User: The target is a PqqD family protein from an Acidobacteriota bacterium.

Target sequence: MYMQRQGLSTGEDQNAYRRSSAVVSRHISGETLVVPIRGKVGDLASIYSFNETGSVLWAALEHPASLESLTSLLCQSFDVGWDDARRDAQAFVQEIKSAGLLTAA

Starting minibinder: RRLLEEDGRIVIVLTYEDEDGEYELVLFAEEATPGVRRLPLMEYEEVEEEIEELEEEGVPVIYVAINSENPEDELVDKLAEELFQ

Predicted starting complex, target first:
């Protein structure tokens, strides 16, 4: 019998993420532009642009989502297998998390 | 790809003013991860020679001035107009 408190996930699949409310974003022609809010433009380190795949993930993160649910969303939205979708979703989450665009939900 | 042109480079020179003064900042397009393009913000003085070289090569240089109470919204709006037609 497995220990159920620890045996169901690796942690990453069960973590939920939500996009930061401290941004301004605009969805245009299937792509997305994101500007973080820092109080001063001079404190801004970067702005971001997402392609169609990133835009779908960004929209879903308006509400808490796990890596598993984001992977499933990519499989439903595009002609892609699970392993490729998971790799892409994980890379996207890692990139925008390190940029300060996500919070743990 | 049409949003920032395929393989295309673009330079955006941002003039921003707040209560502490006026700033001149530069955004260069670069790709960070497939599906995510990051445009780092740098000070104009740090990259002035690079901008001049890029302009001589024919890379578009776009000037945007921001000074409203909602600078992030104004920036998004102006960049959307310049980059997405």

All structures and binding effects here are computed predictions, not measurements.

The first round is Asp20Gln, at a binder loop residue that forms a salt bridge with target Lys40. What happens?

Model: Predicted affinity stays about the same. Gln20 hydrogen-bonds to that lysine, so a neutral polar contact seems to serve as well as the charge pair. The starting sequence remains the working design.

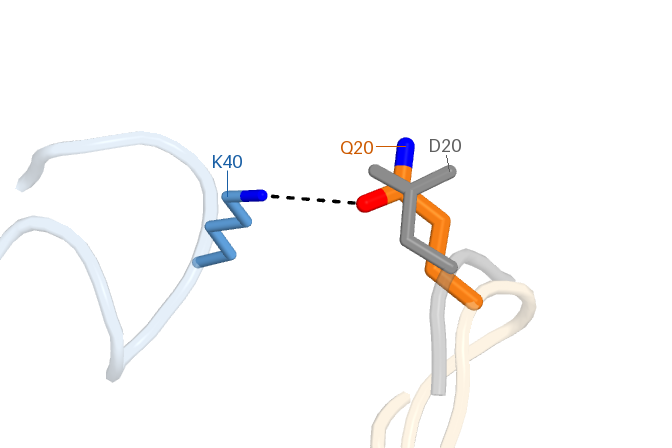
Asp20Gln beside target Lys40, with the old side chain gray, the new one orange and the target blue. These views use one predicted model apiece and draw its polar contacts as dashes; the text goes by what most predictions agree on, which may be fewer bonds.

User: What about Tyr16Phe+Leu25Asn? Tyr16, on the binder's first strand, rests against target Val41, while Leu25, on the second, only grazes target Val41 and Gly42.

Model: Binding is predicted to change little, and neither mutation is kept. Phe16 still meets target Val41, and Asn25 makes no lasting target contact. The ring at position 16 appears sufficient without its hydroxyl.

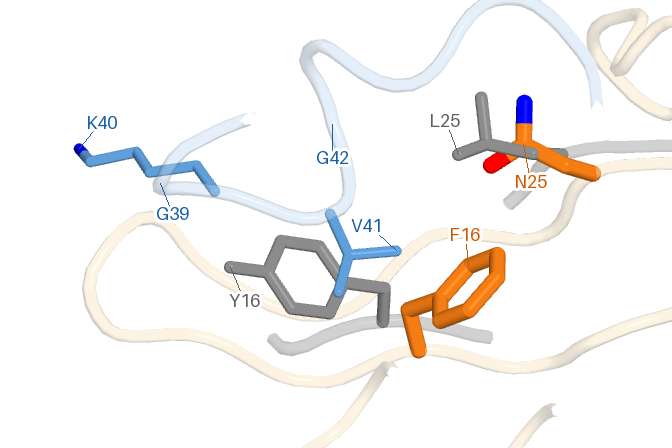
Tyr16Phe+Leu25Asn near target Gly39, Lys40, Val41 and Gly42.

User: Next is Leu4Asp+Leu41Val. Loop residue Leu4 brushes target Ser49. Leu41, on the fourth strand, touches target Leu44 and shares a backbone hydrogen bond with target Ala45.

Model: Predicted affinity holds level, so the working design stands. Val41 keeps the backbone bond and touches target Leu44, Ala45 and Ser46. Asp4 sits near the like-charged target Glu31, which gains a salt bridge with binder Arg1. Gains and losses may cancel.

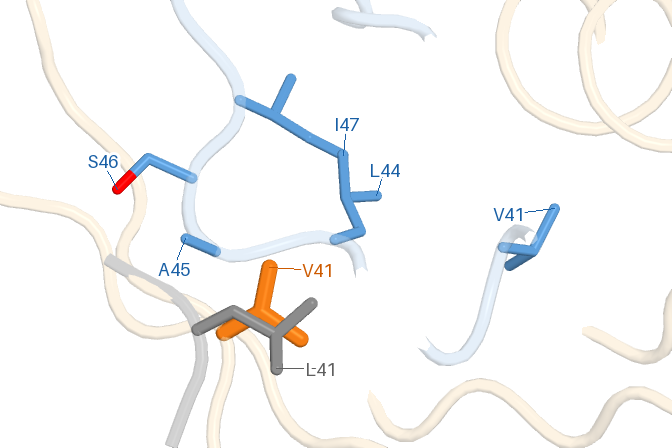
Leu41Val with target Leu44, Ala45 and Ser46.

User: And Arg1Tyr, at the binder's N-terminus, where the arginine has only a glancing contact with target Glu31?

Model: This mutation is predicted to impair binding and is dropped. Tyr1 lies on a different patch, target Thr53, Phe78, Val80 and Asp88, and hydrogen-bonds to the aspartate. Binder Arg2 and Leu3 also bond to target Asn51. These added contacts do not explain the decline.

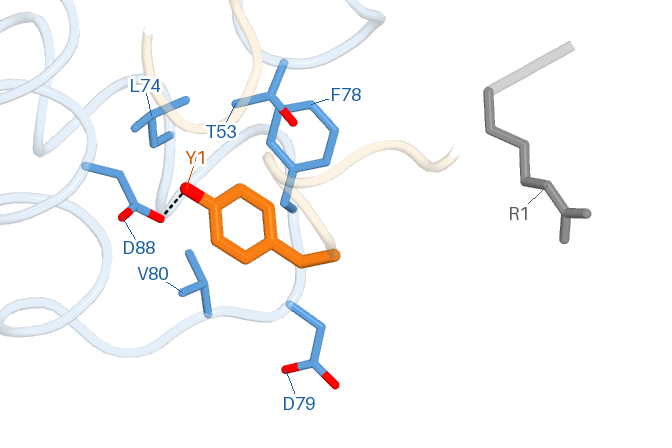
Arg1Tyr near target Thr53, Phe78, Val80 and Asp88, with the old binder overlaid on the new pose.

User: How does Arg38Tyr+Glu72Asp fare? Binder Arg38, on the fourth strand, hydrogen-bonds to target Ser46 and lies against target Tyr48. Glu72, on the second helix, touches target Val24, Val35 and Ile37.

Model: Predicted affinity falls, and the pair is discarded. The binder can no longer be placed reliably on the target, so there are no new contacts to interpret, and either mutation could be responsible.

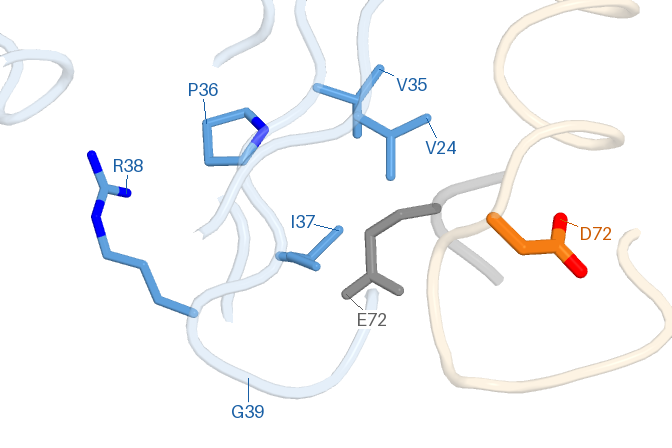
Glu72Asp with target Val24, Val35 and Ile37.

User: Asp73Glu+Val76Ala changes the second helix. Both old residues touch target Val24, and Val76 also meets target Arg26 and Val35. What follows?

Model: The pair is predicted to improve binding and enters the working design. Both new residues still touch target Val24, and Ala76 keeps target Val35 but leaves Arg26. Farther along, binder Phe84 gains target Glu31, Thr32 and Ser49. A smaller side chain at 76 may let the helix settle better, though the two mutations cannot be separated.

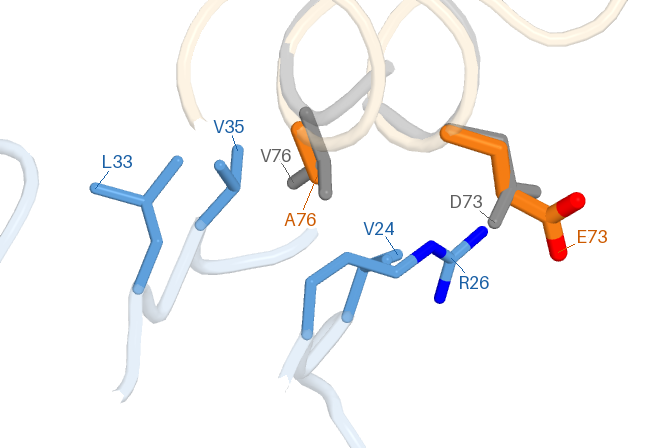
Asp73Glu+Val76Ala facing target Val24, Arg26, Leu33 and Val35.

User: What does Leu39Phe do? Leu39, on the fourth strand, contacts target Ile47 and Tyr48 and pairs with the isoleucine's backbone.

Model: Predicted affinity rises, and Phe39 is carried forward. It keeps the backbone bond and packing with target Ile47, while binder Thr33 loses a hydrogen bond to target Glu95. No new partner accounts for the gain, but the larger ring may cover the hydrophobic isoleucine more fully.

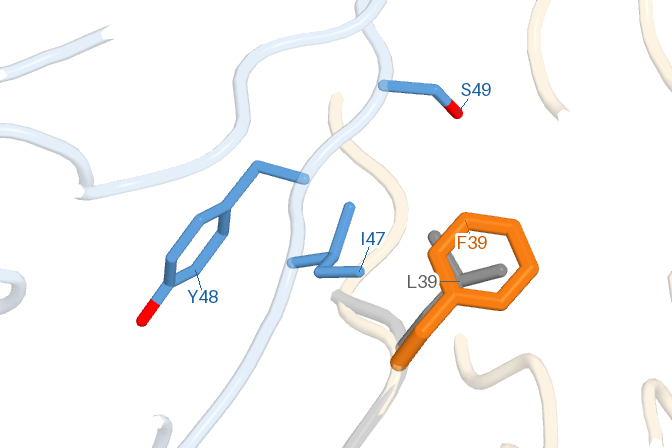
Leu39Phe alongside target Ile47, Tyr48 and Ser49.

User: Then comes Glu73Gly+Phe84Ala. Glu73 touches target Val24 and forms a salt bridge with target Arg26. Phe84, at the end of the same helix, nestles among target Ile28, Glu31, Thr32, Leu33 and Ser49.

Model: Together they are predicted to impair binding, so neither stays. Gly73 hardly reaches its former partners, and Ala84 only skims target Ile28. The lost salt bridge, the lost aromatic packing and glycine's tendency to loosen helices could all contribute.

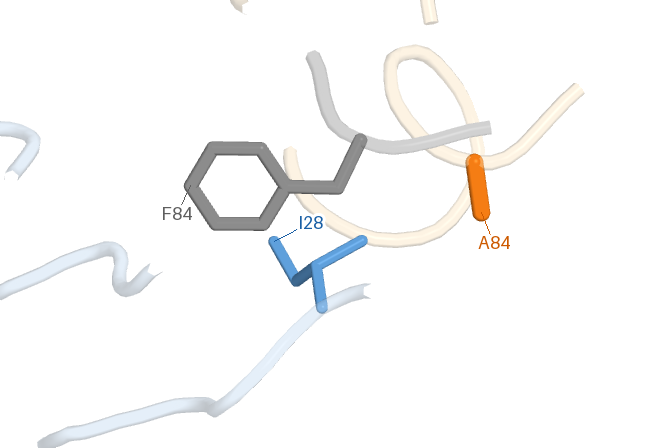
Phe84Ala near target Ile28, with the old binder overlaid on the new pose.

User: What about Arg38His alone? In the working design, this arginine lies against target Ser46 and Tyr48.

Model: Predicted affinity falls, and the binder keeps its arginine. His38 touches both residues and hydrogen-bonds to the serine, so the contacts offer no clear cause. Arginine's length or positive charge may suit the target's tyrosine ring better.

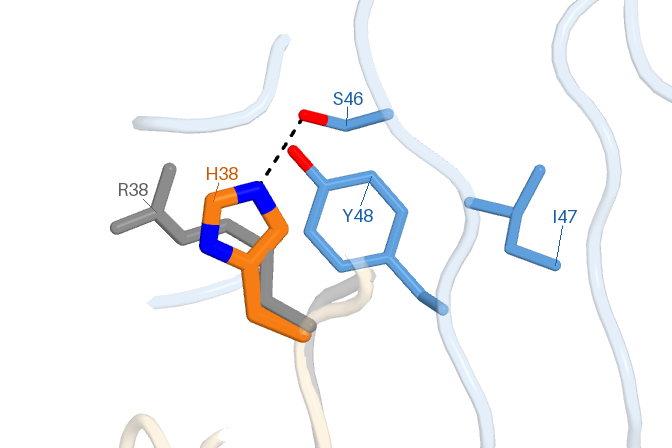
Arg38His beside target Ser46, Ile47 and Tyr48.

User: The next round is Leu27Phe+Val36Lys. Leu27, on the second strand, touches target Ile47. Val36, on the fourth, sits against target Phe50, Phe92 and Glu95.

Model: Predicted affinity falls sharply, and both are rejected. Phe27 still meets target Ile47. Lys36 touches target Tyr48 and Phe50 and forms a salt bridge with Glu95, but loses Phe92. Placing a charge in this aromatic patch probably costs more than the bridge returns, although Phe27 may share the blame.

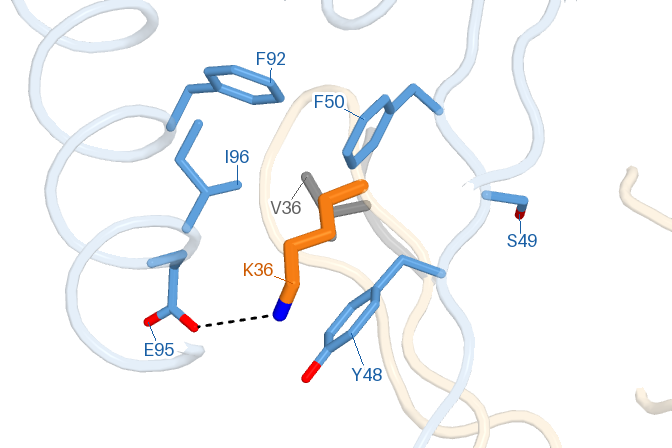
Val36Lys among target Tyr48, Phe50, Phe92 and Glu95.

User: And Thr33Ile, on the third strand, where the threonine leans on target Glu95?

Model: Little changes in predicted binding, so Thr33 remains. Ile33 keeps that contact and adds target Ala91, suggesting that extra hydrophobic bulk is tolerated here without much reward.

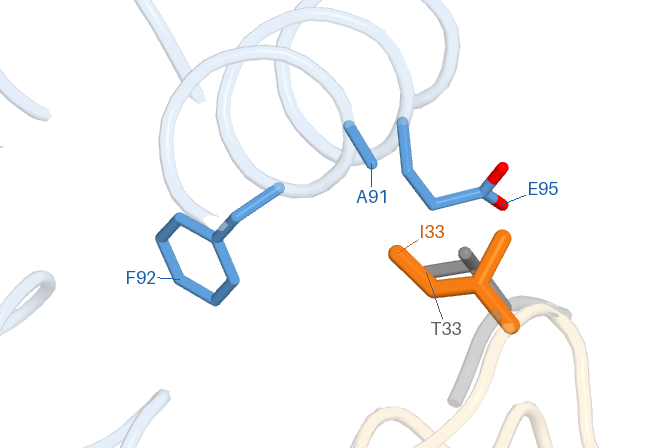
Thr33Ile against target Ala91, Phe92 and Glu95.

User: What happens with Leu75Trp+Phe84His, both on the second helix? Leu75 touches target Val35, and Phe84 occupies the patch around target Ile28 and Leu33.

Model: This pair is predicted to impair binding severely and is set aside. Trp75 spreads over target Val35, Val41, Leu44 and Ile47, but His84 scarcely reaches target Ile28, and binder Ala76 and Ala80 lose contacts too. The tryptophan may prop the helix away, the histidine may be too polar for its patch, or both.

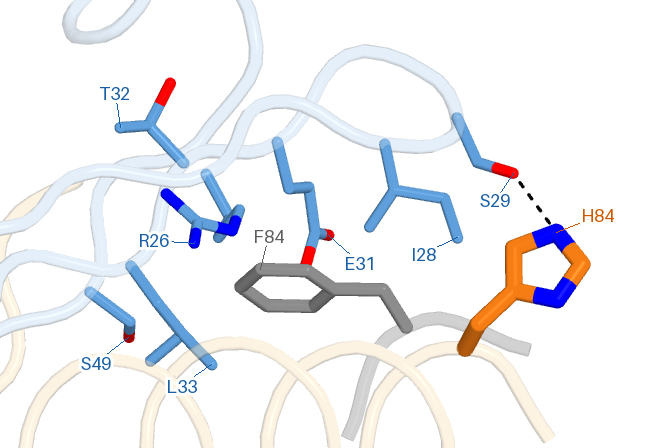
Phe84His with target Ile28, Glu31, Thr32, Leu33 and Ser49.

User: How about Arg37Trp+Glu72Val? Binder Arg37, on the fourth strand, pairs backbone to backbone with target Ser49, and Glu72 touches target Val35 and Ile37.

Model: Predicted affinity is essentially unchanged, and the working design stays as it is. Trp37 preserves the backbone bond, which needs no particular side chain. Val72 contacts target Val24 and Val35, while binder Leu75 and Ala76 lose the latter, perhaps an even trade.

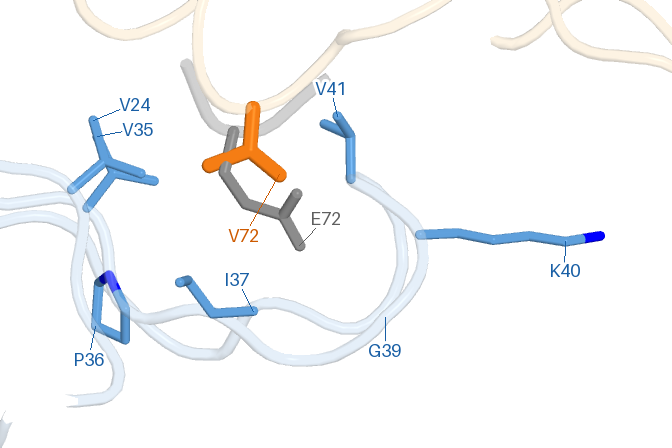
Glu72Val near target Val24, Val35 and Ile37.

User: Next is Pro40Gly+Phe84Leu. Pro40, on the fourth strand, lightly brushes target Ala45 and Ser46, while Phe84 contacts target Ile28, Glu31, Thr32, Leu33 and Ser49.

Model: Binding is predicted to be comparable, and the pair is not adopted. Gly40 only grazes target Ala45, and Leu84 keeps all the phenylalanine's partners except the serine. Set beside the alanine and histidine rounds, this suggests that position 84 needs hydrophobic bulk but not necessarily a ring.

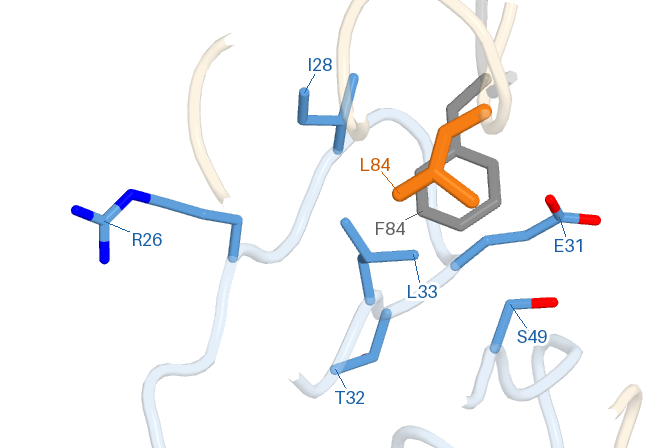
Phe84Leu among target Ile28, Glu31, Thr32 and Leu33.

User: What of Arg37Phe+Leu41Arg, both on the fourth strand? The old residues make backbone bonds with target Ser49 and Ala45 respectively, and Leu41 also touches target Leu44 and Ser46.

Model: Predicted affinity rises, and both join the working design. The backbone bonds persist, while Arg41 rests on target Ala45 and hydrogen-bonds to the backbone of target Gly42 and Leu44. Binder Phe39 also gains a bond to target Ser46. Arginine is well suited to exposed carbonyls, a plausible source of the gain, but neither mutation is tested alone.

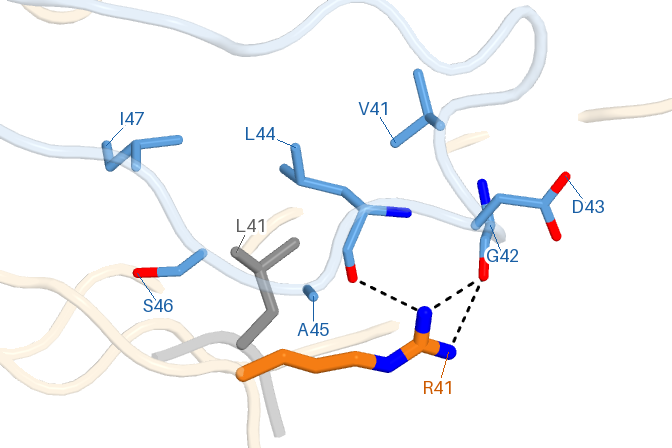
Leu41Arg beside target Gly42, Asp43, Leu44 and Ala45.

User: And Val47Ala+Glu52Arg? Both sit on the binder's first helix, with no persistent target contact.

Model: They are predicted to impair binding and are left out. Neither new residue holds a target contact, but binder Glu72 loses a hydrogen bond to the backbone of target Arg38, while binder Leu79 gains target Leu33. The effect is presumably indirect, through the binder's fold or charge.

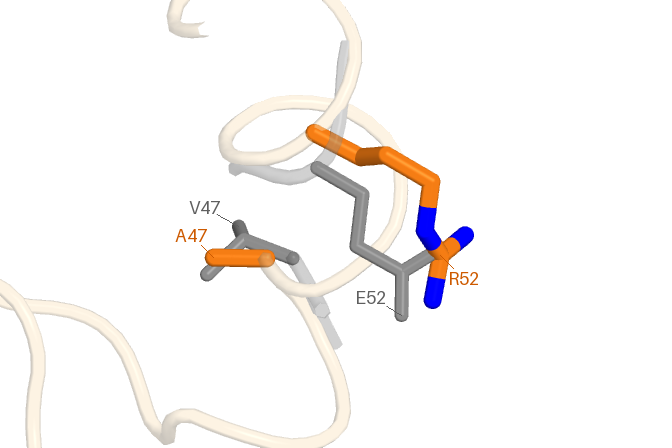
Val47Ala+Glu52Arg, with no target residue near enough to draw.

User: What does Glu72Val do by itself? Glu72 now touches target Val35 and Ile37 and hydrogen-bonds to the backbone of target Arg38 and Gly39.

Model: Predicted affinity falls, so Glu72 stays. Val72 meets target Val24 and Val35 but cannot make those hydrogen bonds, and binder Ala76 loses target Val35. The same mutation appeared neutral alongside Arg37Trp, possibly because Glu72 lacked those bonds in the working design of that round, or because the second mutation masked the cost.

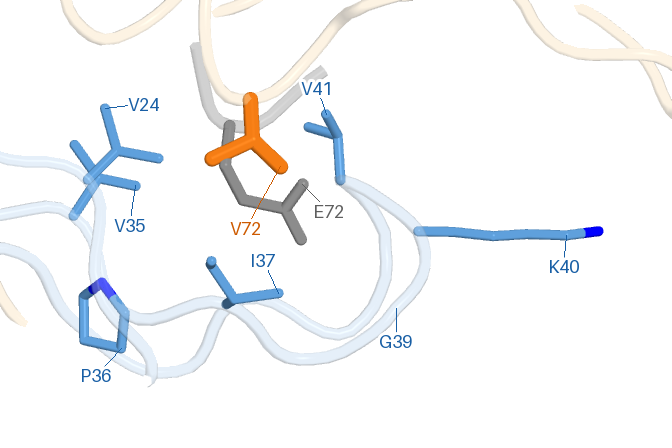
Glu72Val with target Val24, Val35, Ile37 and Gly39.

User: Which design comes out best overall?

Model: The one carrying Arg37Phe+Leu39Phe+Leu41Arg+Asp73Glu+Val76Ala. It is predicted to bind far better than the starting design, and its interface is modelled with confidence.

Final sequence: RRLLEEDGRIVIVLTYEDEDGEYELVLFAEEATPGVFRFPRMEYEEVEEEIEELEEEGVPVIYVAINSENPEEELADKLAEELFQ

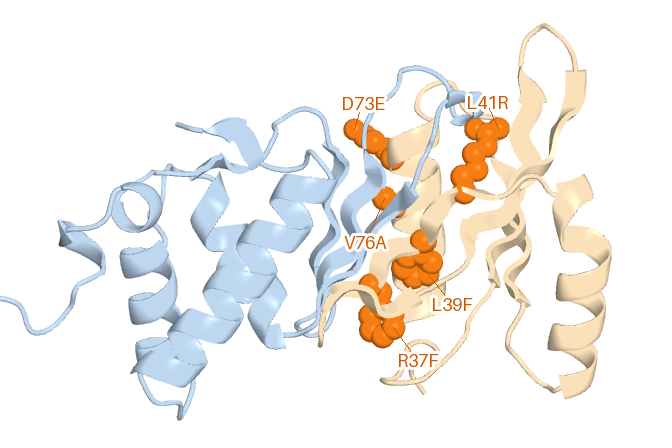
The final complex, with the target pale blue, the binder pale orange and the side chains changed from the start as orange spheres.

User: What does this target want from a binder?

Model: The predictions favor a strand paired along the target's backbone, with binder positions 35, 37, 39 and 41 bonding to target Asn51, Ser49, Ile47 and Ala45. On that strand, they favor a compact hydrophobic residue at 36 against target Phe50 and Phe92, arginine at 38 against target Tyr48, and phenylalanine at 39 over target Ile47. Arginine at 41, reaching the backbone of target Gly42 and Leu44, is favored together with phenylalanine at 37.

The binder's second helix forms the other main contact surface. There the predictions favor glutamate at 72 for the target's loop backbone, glutamate at 73 combined with a small alanine at 76, and a large hydrophobic residue at 84 against target Ile28 and Leu33.

They argue against tyrosine at binder position 1, histidine at 38, and valine at 72 where the glutamate makes its hydrogen bonds. Lysine at 36, glycine at 73, tryptophan at 75 and a small or polar residue at 84 also look unfavorable, though that evidence comes only from paired mutations.